# Side-chain swaps in an antibody Fv designed against ribosomal protein uL23

The target is large ribosomal subunit protein uL23 from Planctomycetota.

Target sequence: MHALYIVKKPLVTEKITYGMNEHNQYAFEVDPRASKTEIKKAVEELYNVKVVGVNTQLRKGKHRRLKYGVVTEPLQKRAIVRLAEGSTIELF

Starting Fv, with heavy chain (HC) and light chain (LC) each numbered sequentially: VH: QVQLQESGPGLVKPSETLSLTCTVSGFMSYLFQWHWVRQAPGKGLEWLGVINLDERPRYNTPFTSRLTISVDTSKNQFSLKLSSVTAADTAVYYCARSISRHFDHWGQGTLVTVSS VL: EIVLTQSPDFQSVTPKEKVTITCRASQSVKDNLHWYQQKPDQSPKLLIKHTSKLASGIPSRFSGSGSGTDFTLTINSLEAEDAATYYCQQSHDLLWTFGQGTKLEIK

A model of the two together, with the target as the first chain:
């Protein structure tokens, strides 16, 4: 799976920014089907960094009521990647 | 894959606003940053600024008072406006993309001449 | 602001010779130094990213080296198509800058 299909978006919130400053950790929205190994390789290729750890979370889509039933929006997967000492990613 | 194309007027009068649009004919992902770079005739490359899809621009210091970069994700476009132009702003203007810390794709460039 | 100074400004070279172009930064940019080739009337093209990593599709006769403040672009066996202007670019800080350029011509 190509790196651009695996890593979709950097995530920047107040909590995530704290983790970046304190733990050299970076958060991304990723393809829900991507494995930790695929995410590690994708981030290393995209940003030219060394990844030493990956944690993932699946987040349920919210339910919406429609005239013919209930629809669940797509799953969202987050990855928190930790970089080796000396590696950084400059995010906007 | 991705292609960038600059468009806009090739001639702008002094004191007016130079306005350019870059159309992205590919995947306009939140992973990328979208830049403007210019090159005066016979001179080197000058970085003007950057914007991401969160609409947070960053400008080179000499341009902070005159430059506006904006993005319209619904049209796959980002734009440059440079106010109060002079002949010194005559240049080829490039749009460019980055994902990390280097430019991986460039537009074709468009010459803008500032003249009466 | 980080100033990048290239040397030389201009060089006339014979085909098949080894060519070196230097880029000196006014302060350390670590490995955040990249090289571009620009042929007449064309857009710049990425050659080397992060000091020494060859960009996709770039011939292996191009190489980059250095660290911190002193960087070198090398063309091991110059070909006629390599006549162009070469720029270094740093992205270490928030204000990205280019070197002034080095023009190579074929003798």
């Amino acid at each position: 799976m190509h790196a651009l299909y695996i890593v979709k978006k950097p995530l920047v919130t107040e909590k995530i920014t704290y983790g970046m400053n304190e733990h050299n950790q970076y958060a991304f929205e990723v393809d829900p089907r991507a494995s930790k190994t695929e995410i590690k390789k994708a981030v290393e290729e995209l940003y030219n960094v060394k990844v030493v750890g990956v944690n993932t979370q699946l987040r349920k889509g919210k339910h919406r009521r429609l005239k013919y039933g209930v629809v669940t929006e797509p799953l969202q997967k987050r990855a928190i990647v930790r970089l080796a000492e000396g590696s950084t990613i400059e995010l906007f | 894959q991705v292609q960038l194309q600059e468009s806009g007027p090739g001639l702008v009068k002094p004191s007016e606003t130079l306005s350019l649009t870059c159309t992205v004919s590919g995947f306009m992902s939140y992973l990328f940053q979208w830049h403007w770079v210019r090159q005066a005739p016979g001179k080197g490359l000058e970085w003007l600024g950057v914007i991401n899809l969160d609409e947070r621009p960053r400008y080179n210091t000499p341009f902070t008072s005159r430059l506006t970069i904006s993005v319209d994700t619904s049209k796959n476009q980002f734009s440059l406006k440079l106010s109060s132009v002079t002949a010194a702003d005559t240049a080829v203007y490039y749009c460019a993309r980055s994902i990390s810390r280097h430019f991986d794709h460039w537009g074709q460039g468009t010459l803008v001449t500032v003249s009466s | 602001e980080i100033v990048l100074t290239q040397s030389p400004d201009f060089q006339s070279v014979t085909p098949k010779e080894k060519v070196t172009i230097t880029c000196r930064a006014s302060q350390s940019v670590k490995d955040n130094l990249h090289w571009y080739q620009q042929k007449p009337d064309q857009s710049p093209k990425l050659l080397i990213k992060h000091t020494s990593k060859l960009a996709s599709g770039i011939p292996s006769r191009f190489s980059g080296s250095g660290s911190g403040t002193d960087f070198t672009l090398t063309i091991n066996s110059l070909e006629a198509e390599d006549a162009a202007t070469y720029y270094c670019q740093q992205s270490h800080d928030l204000l990205w800058t280019f070197g002034q350029g080095t023009k190579l011509e074929i003798k």

All structures and binding outcomes described here are computed rather than measured.

## 1. HC S29Y + HC S100L

HC S29Y + HC S100L is expected to weaken binding relative to the starting design. Before the swaps, HC S29 in CDR-H1 grazes target K8, and HC S100 in CDR-H3 rests against target Y47, a helix residue. The mutant cannot be placed reliably on the target, so its contacts are unknown. Both serines give way to much larger side chains, which may crowd the interface, but their effects cannot be separated. Neither swap is kept.

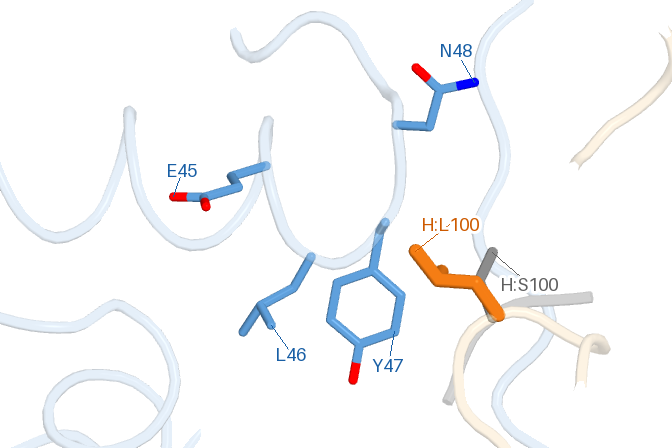
HC S100L near target L46, Y47 and N48, with the old side chain in gray, the new one in orange and target residues in blue. Here and below, any dashes link polar atoms that lie close in one sampled model; some don't hold up in repeat predictions, and the text doesn't count them.

## 2. HC Y30D + HC R58K

When HC Y30D + HC R58K is introduced into the starting design, predicted binding holds roughly steady. HC D30 in CDR-H1 lies against target K9 as the tyrosine did, and its negative charge may make up for the lost ring beside this lysine. In CDR-H2, HC K58 gives up the arginine's packing with target F92, while LC W96 comes into contact with that residue, perhaps in compensation. The starting design is retained.

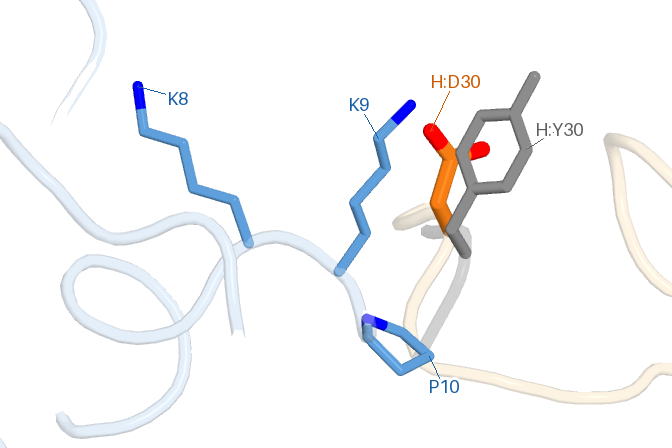
HC Y30D beside target K8, K9 and P10.

## 3. HC S100M + HC R101H

The computed binding outlook for HC S100M + HC R101H is likely negative. In the starting design, HC S100 meets target Y47, and HC R101 lies along target E90 and forms a salt bridge with it. No dependable binding mode emerges for the mutant. Methionine may be too large, and the shorter, mostly neutral histidine is a poor partner for a carboxylate, so either swap could be responsible. Both are discarded.

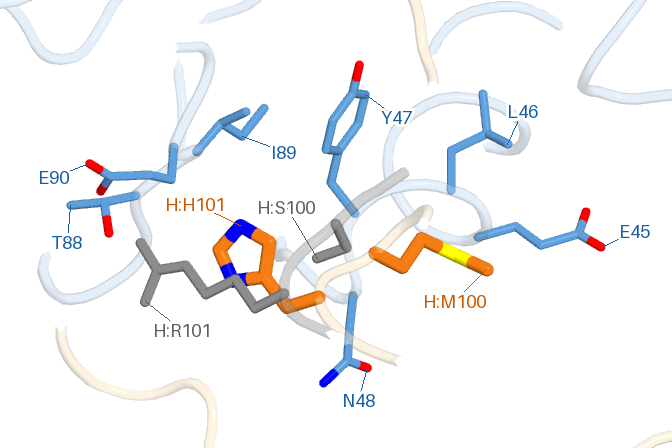
HC S100M + HC R101H with target Y47, T88 and E90.

## 4. HC L31F

The HC L31F mutant is predicted to bind less avidly than the starting design. HC L31 in CDR-H1 sits against target V7, K8 and K9, where a loop runs into a strand. With phenylalanine, the position of the Fv becomes uncertain. The swap preserves hydrophobicity, so the size or rigid shape of the ring is the likelier problem. It is not adopted.

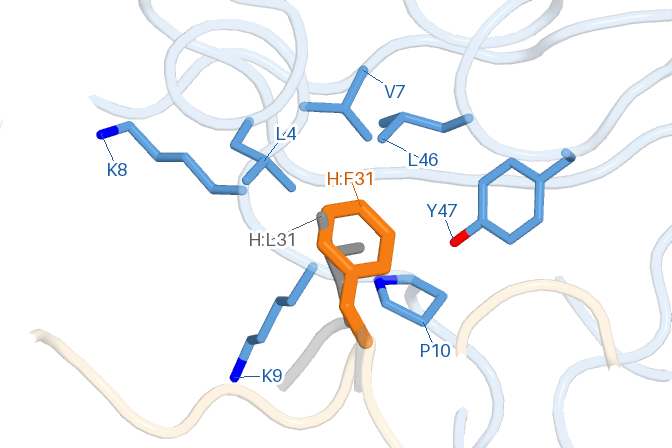
HC L31F among target L4, V7, K8 and K9.

## 5. LC S91K

If LC S91K is introduced, the predicted verdict for binding is improvement. LC S91 in CDR-L3 has no lasting contact with the target, whereas the longer lysine reaches target E90, in a loop near the C-terminus, and forms a salt bridge. HC R101 loses its own bridge to E90. Hydrogen bonds also appear from HC R58 to the backbone of target F92 and from LC H50 to target N48. Pairing E90 from the light chain may therefore seat the whole Fv more favorably. This mutant becomes the best design so far.

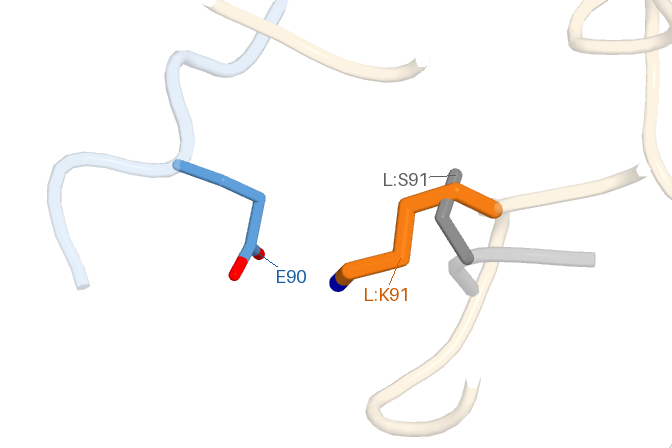
LC S91K and target E90.

## 6. HC S100K

In modelled binding, the HC S100K mutant is severely impaired. The serine lies against target Y47, but the lysine version yields no trustworthy pose. A long, charged side chain probably fits poorly against this helix, where it might have to shed water without finding a counter-charge. The swap is dropped.

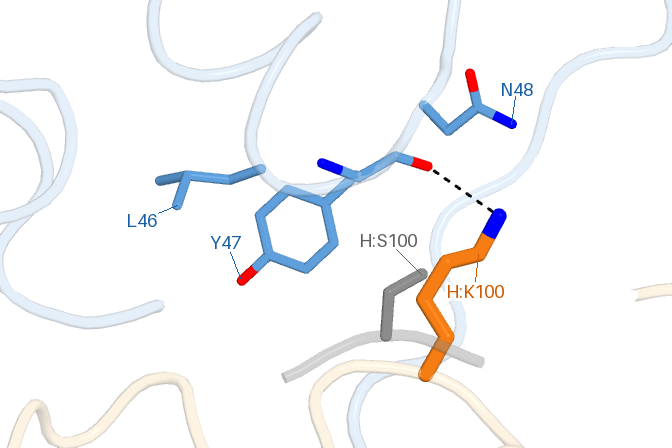
HC S100K next to target L46, Y47 and N48.

## 7. HC S100T

HC S100T is expected to weaken binding. Threonine keeps the serine's contact with target Y47, but the surroundings change. HC R101 regains its packing and salt bridge with target E90 and loses a hydrogen bond to target T88. At target F92, both the packing of HC R56 and the backbone hydrogen bond from HC R58 disappear. Even an added methyl group seems enough to shift the interface, and a recovered salt bridge does not guarantee a net gain. Serine stays.

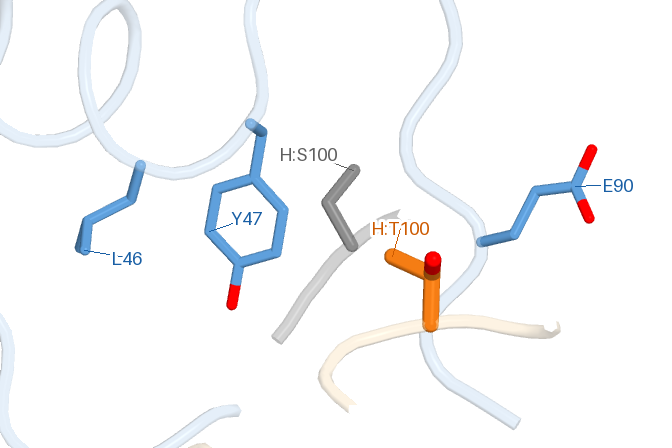
HC S100T with target L46, Y47 and E90.

## 8. HC Y30N

When HC Y30N is introduced into the best design so far, predicted binding declines. The tyrosine leans on target K9, and the asparagine mutant has no well-defined placement. Aspartate is tolerated here in mutant 2, although alongside another swap and without LC K91. One reading is that K9 accepts either an aromatic ring or a negative charge, and a small neutral amide offers neither. Tyrosine is retained.

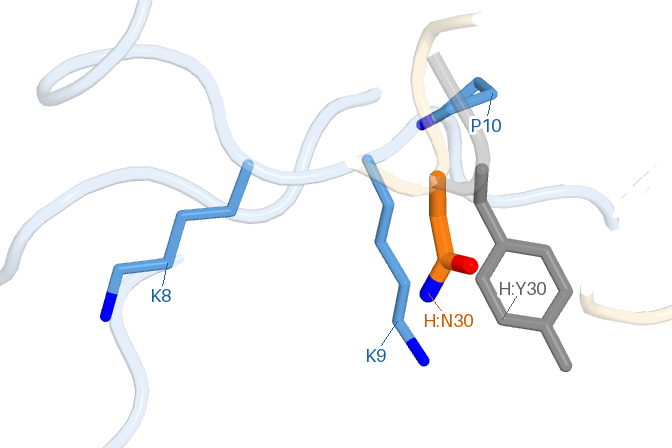
HC Y30N alongside target K8, K9 and P10.

## 9. HC R56S

The computed binding outlook for HC R56S is likely neutral. HC R56 in CDR-H2 touches target F92, whereas serine makes no persistent contact. This packing appears dispensable, perhaps because other binder residues also surround F92. The swap is not carried forward.

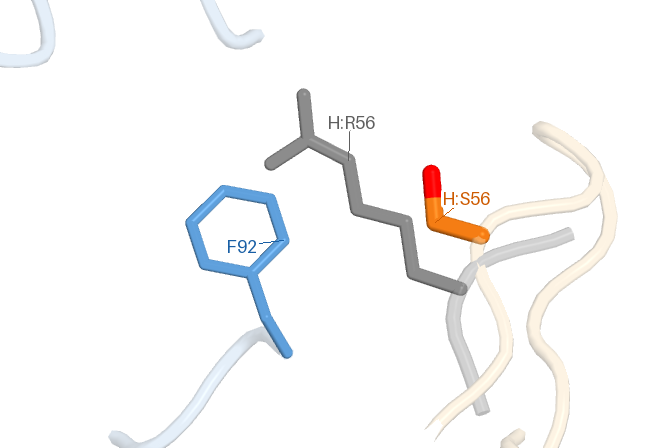
HC R56S and target F92.

## 10. HC L31V

The HC L31V mutant is predicted to bind more avidly than the best design so far. Leucine spans target V7, K8 and K9, while valine touches only V7. Elsewhere, HC D54 gains a salt bridge with target K9, HC R101 settles against target E90 and LC K53 against target N48, although HC R56 leaves target F92. Taken with the phenylalanine result, this suggests that a compact hydrophobic residue lets neighboring loops approach the target. HC V31 is carried forward with LC K91.

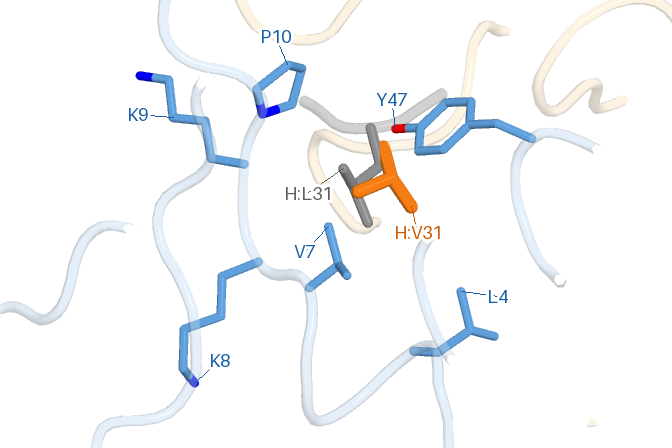
HC L31V among target V7, K8, K9 and P10.

## 11. HC I99L

If HC I99L is introduced, the expected verdict for binding is impairment. Both isomers contact target L46 from CDR-H3. With leucine, however, the packing of HC R101 with target E90 and of LC K53 with target N48 is lost, while HC R56 returns to target F92. The β-branched shape of isoleucine may hold the loop in a more suitable position, and isoleucine is kept.

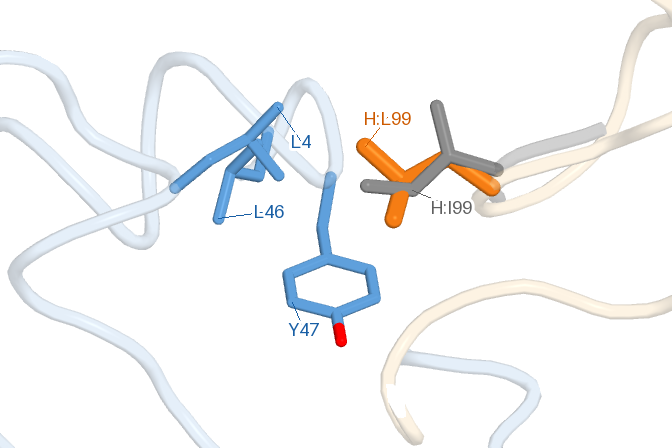
HC I99L near target L4, L46 and Y47.

## 12. HC S29I

In predicted binding, the HC S29I mutant is strongly impaired. Isoleucine only brushes target K8, just as serine does, so the local contact does not explain the result. The losses lie elsewhere: the salt bridge from HC D54 to target K9, and the packing of HC R101 with target E90 and LC K53 with target N48. A larger hydrophobic residue may reshape CDR-H1, which would also be consistent with the tyrosine in mutant 1. The swap is rejected.

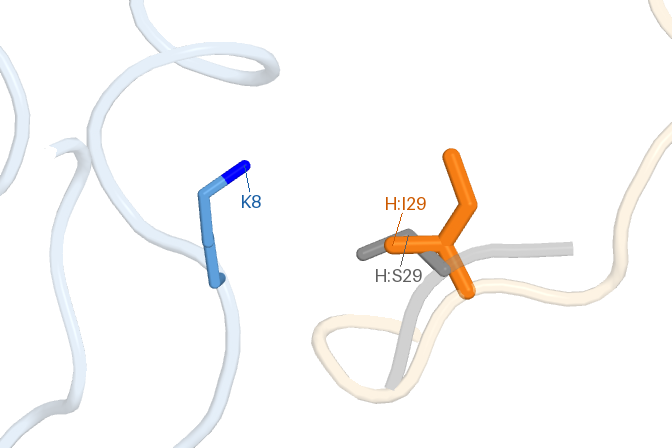
HC S29I beside target K8.

## 13. HC S100L

HC S100L, now on its own, is expected to weaken binding greatly. Leucine still meets target Y47, but HC R58 no longer packs against target F92, and HC R101 loses its hydrogen bond to target T88. Every mutant with threonine, leucine, methionine or lysine here fares worse, which points to limited room beside the helix, whatever the polarity. The best design so far is unchanged.

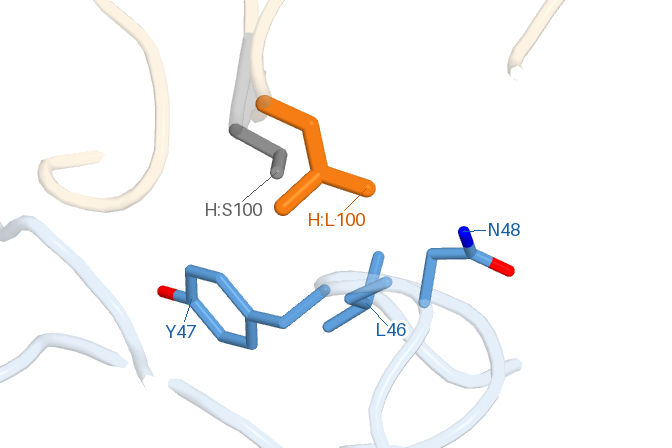
HC S100L with target L46, Y47 and N48.

## 14. HC D54F + HC P57T

When HC D54F + HC P57T is introduced into the best design so far, modelled binding improves. In CDR-H2, HC F54 trades the aspartate's salt bridge with target K9 for packing across target K9, P10 and V12. HC T57, like the proline, only skims target F92. HC Q33 gains contact with target L91, HC N52 hydrogen-bonds to the L91 backbone and HC R56 returns to F92, while LC K53 loses its packing with target N48.

The lysine's aliphatic stem, the proline and the valine offer a nonpolar surface that plausibly suits an aromatic ring. Removing HC P57 could also relax the loop, however, so the credit belongs to the pair. Both swaps are kept.

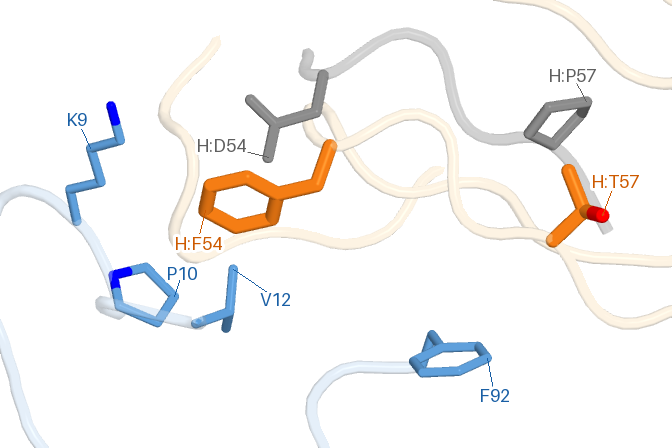
HC D54F + HC P57T with target K9, P10, V12 and F92.

## 15. HC Q33S + LC D93S

The computed binding outlook for HC Q33S + LC D93S is likely positive. HC Q33 in CDR-H1 contacts target L91 and F92, and serine retains only F92. LC D93 in CDR-L3 has no stable contact, whereas LC S93 lightly touches target E90. HC S29 gains a hydrogen bond to the backbone of target K8, HC V31 reaches K8 and HC V50 meets F92. The hydrogen bond from HC N52 to L91 and the packing of HC R101 with E90 are lost.

A smaller residue at HC 33 may let F92 settle closer, and removing a carboxylate near E90 may ease repulsion, but neither swap is tested alone. Both are carried forward.

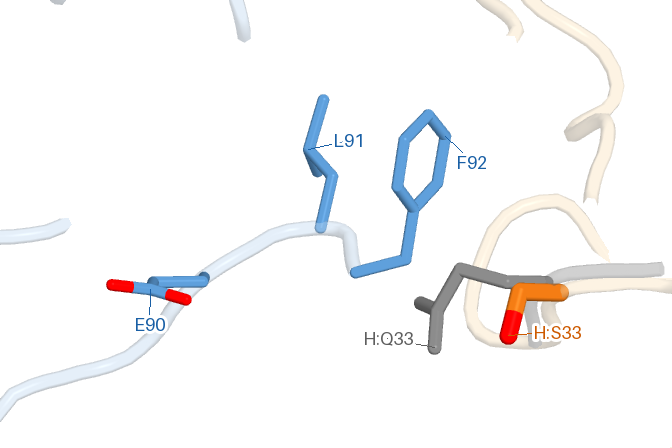
HC Q33S near target E90, L91 and F92.

## The final design and what uL23 asks of a binder

The best design overall carries HC L31V + HC Q33S + HC D54F + HC P57T + LC S91K + LC D93S. It is predicted to bind far better than the starting design, and its interface is modelled with confidence.

Final sequence: VH: QVQLQESGPGLVKPSETLSLTCTVSGFMSYVFSWHWVRQAPGKGLEWLGVINLFERTRYNTPFTSRLTISVDTSKNQFSLKLSSVTAADTAVYYCARSISRHFDHWGQGTLVTVSS VL: EIVLTQSPDFQSVTPKEKVTITCRASQSVKDNLHWYQQKPDQSPKLLIKHTSKLASGIPSRFSGSGSGTDFTLTINSLEAEDAATYYCQQKHSLLWTFGQGTKLEIK

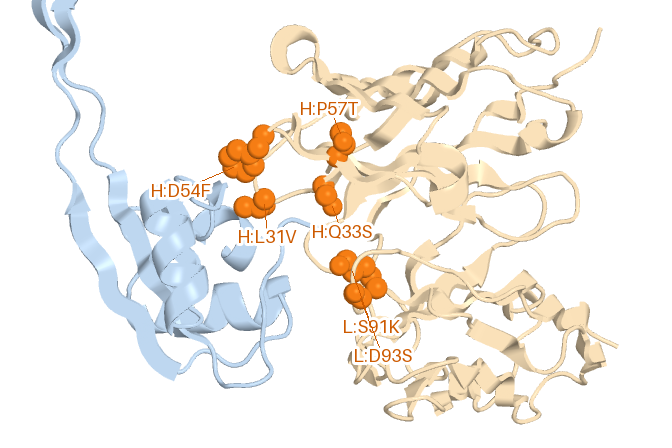
The whole final complex, with the target in pale blue, the binder in pale orange and side chains that differ from the start as orange spheres.

Along target L4 to V12, the predictions favor well-fitted nonpolar contacts: HC F32 on L4, a compact valine at HC 31 on V7 and K8, and aromatic rings at HC 30 and HC 54 around K9, the latter introduced together with HC T57. At the target helix, they favor isoleucine at HC 99 against L46 and a small serine at HC 100 against Y47, while the polar LC D31, H50 and K53 hydrogen-bond to the adjacent target N48.

At the target's C-terminus, the preferred partner for E90 is a lysine at LC 91. Target F92 is enclosed by HC S33, V50, N52, R56 and R58 and LC W96, and serines at HC 33 and LC 93 are favored as a pair.

The predictions argue against phenylalanine at HC 31, asparagine at HC 30 and leucine at HC 99. Above all, they favor keeping HC 29 and HC 100 small, since bulkier side chains there bring the largest expected losses in binding.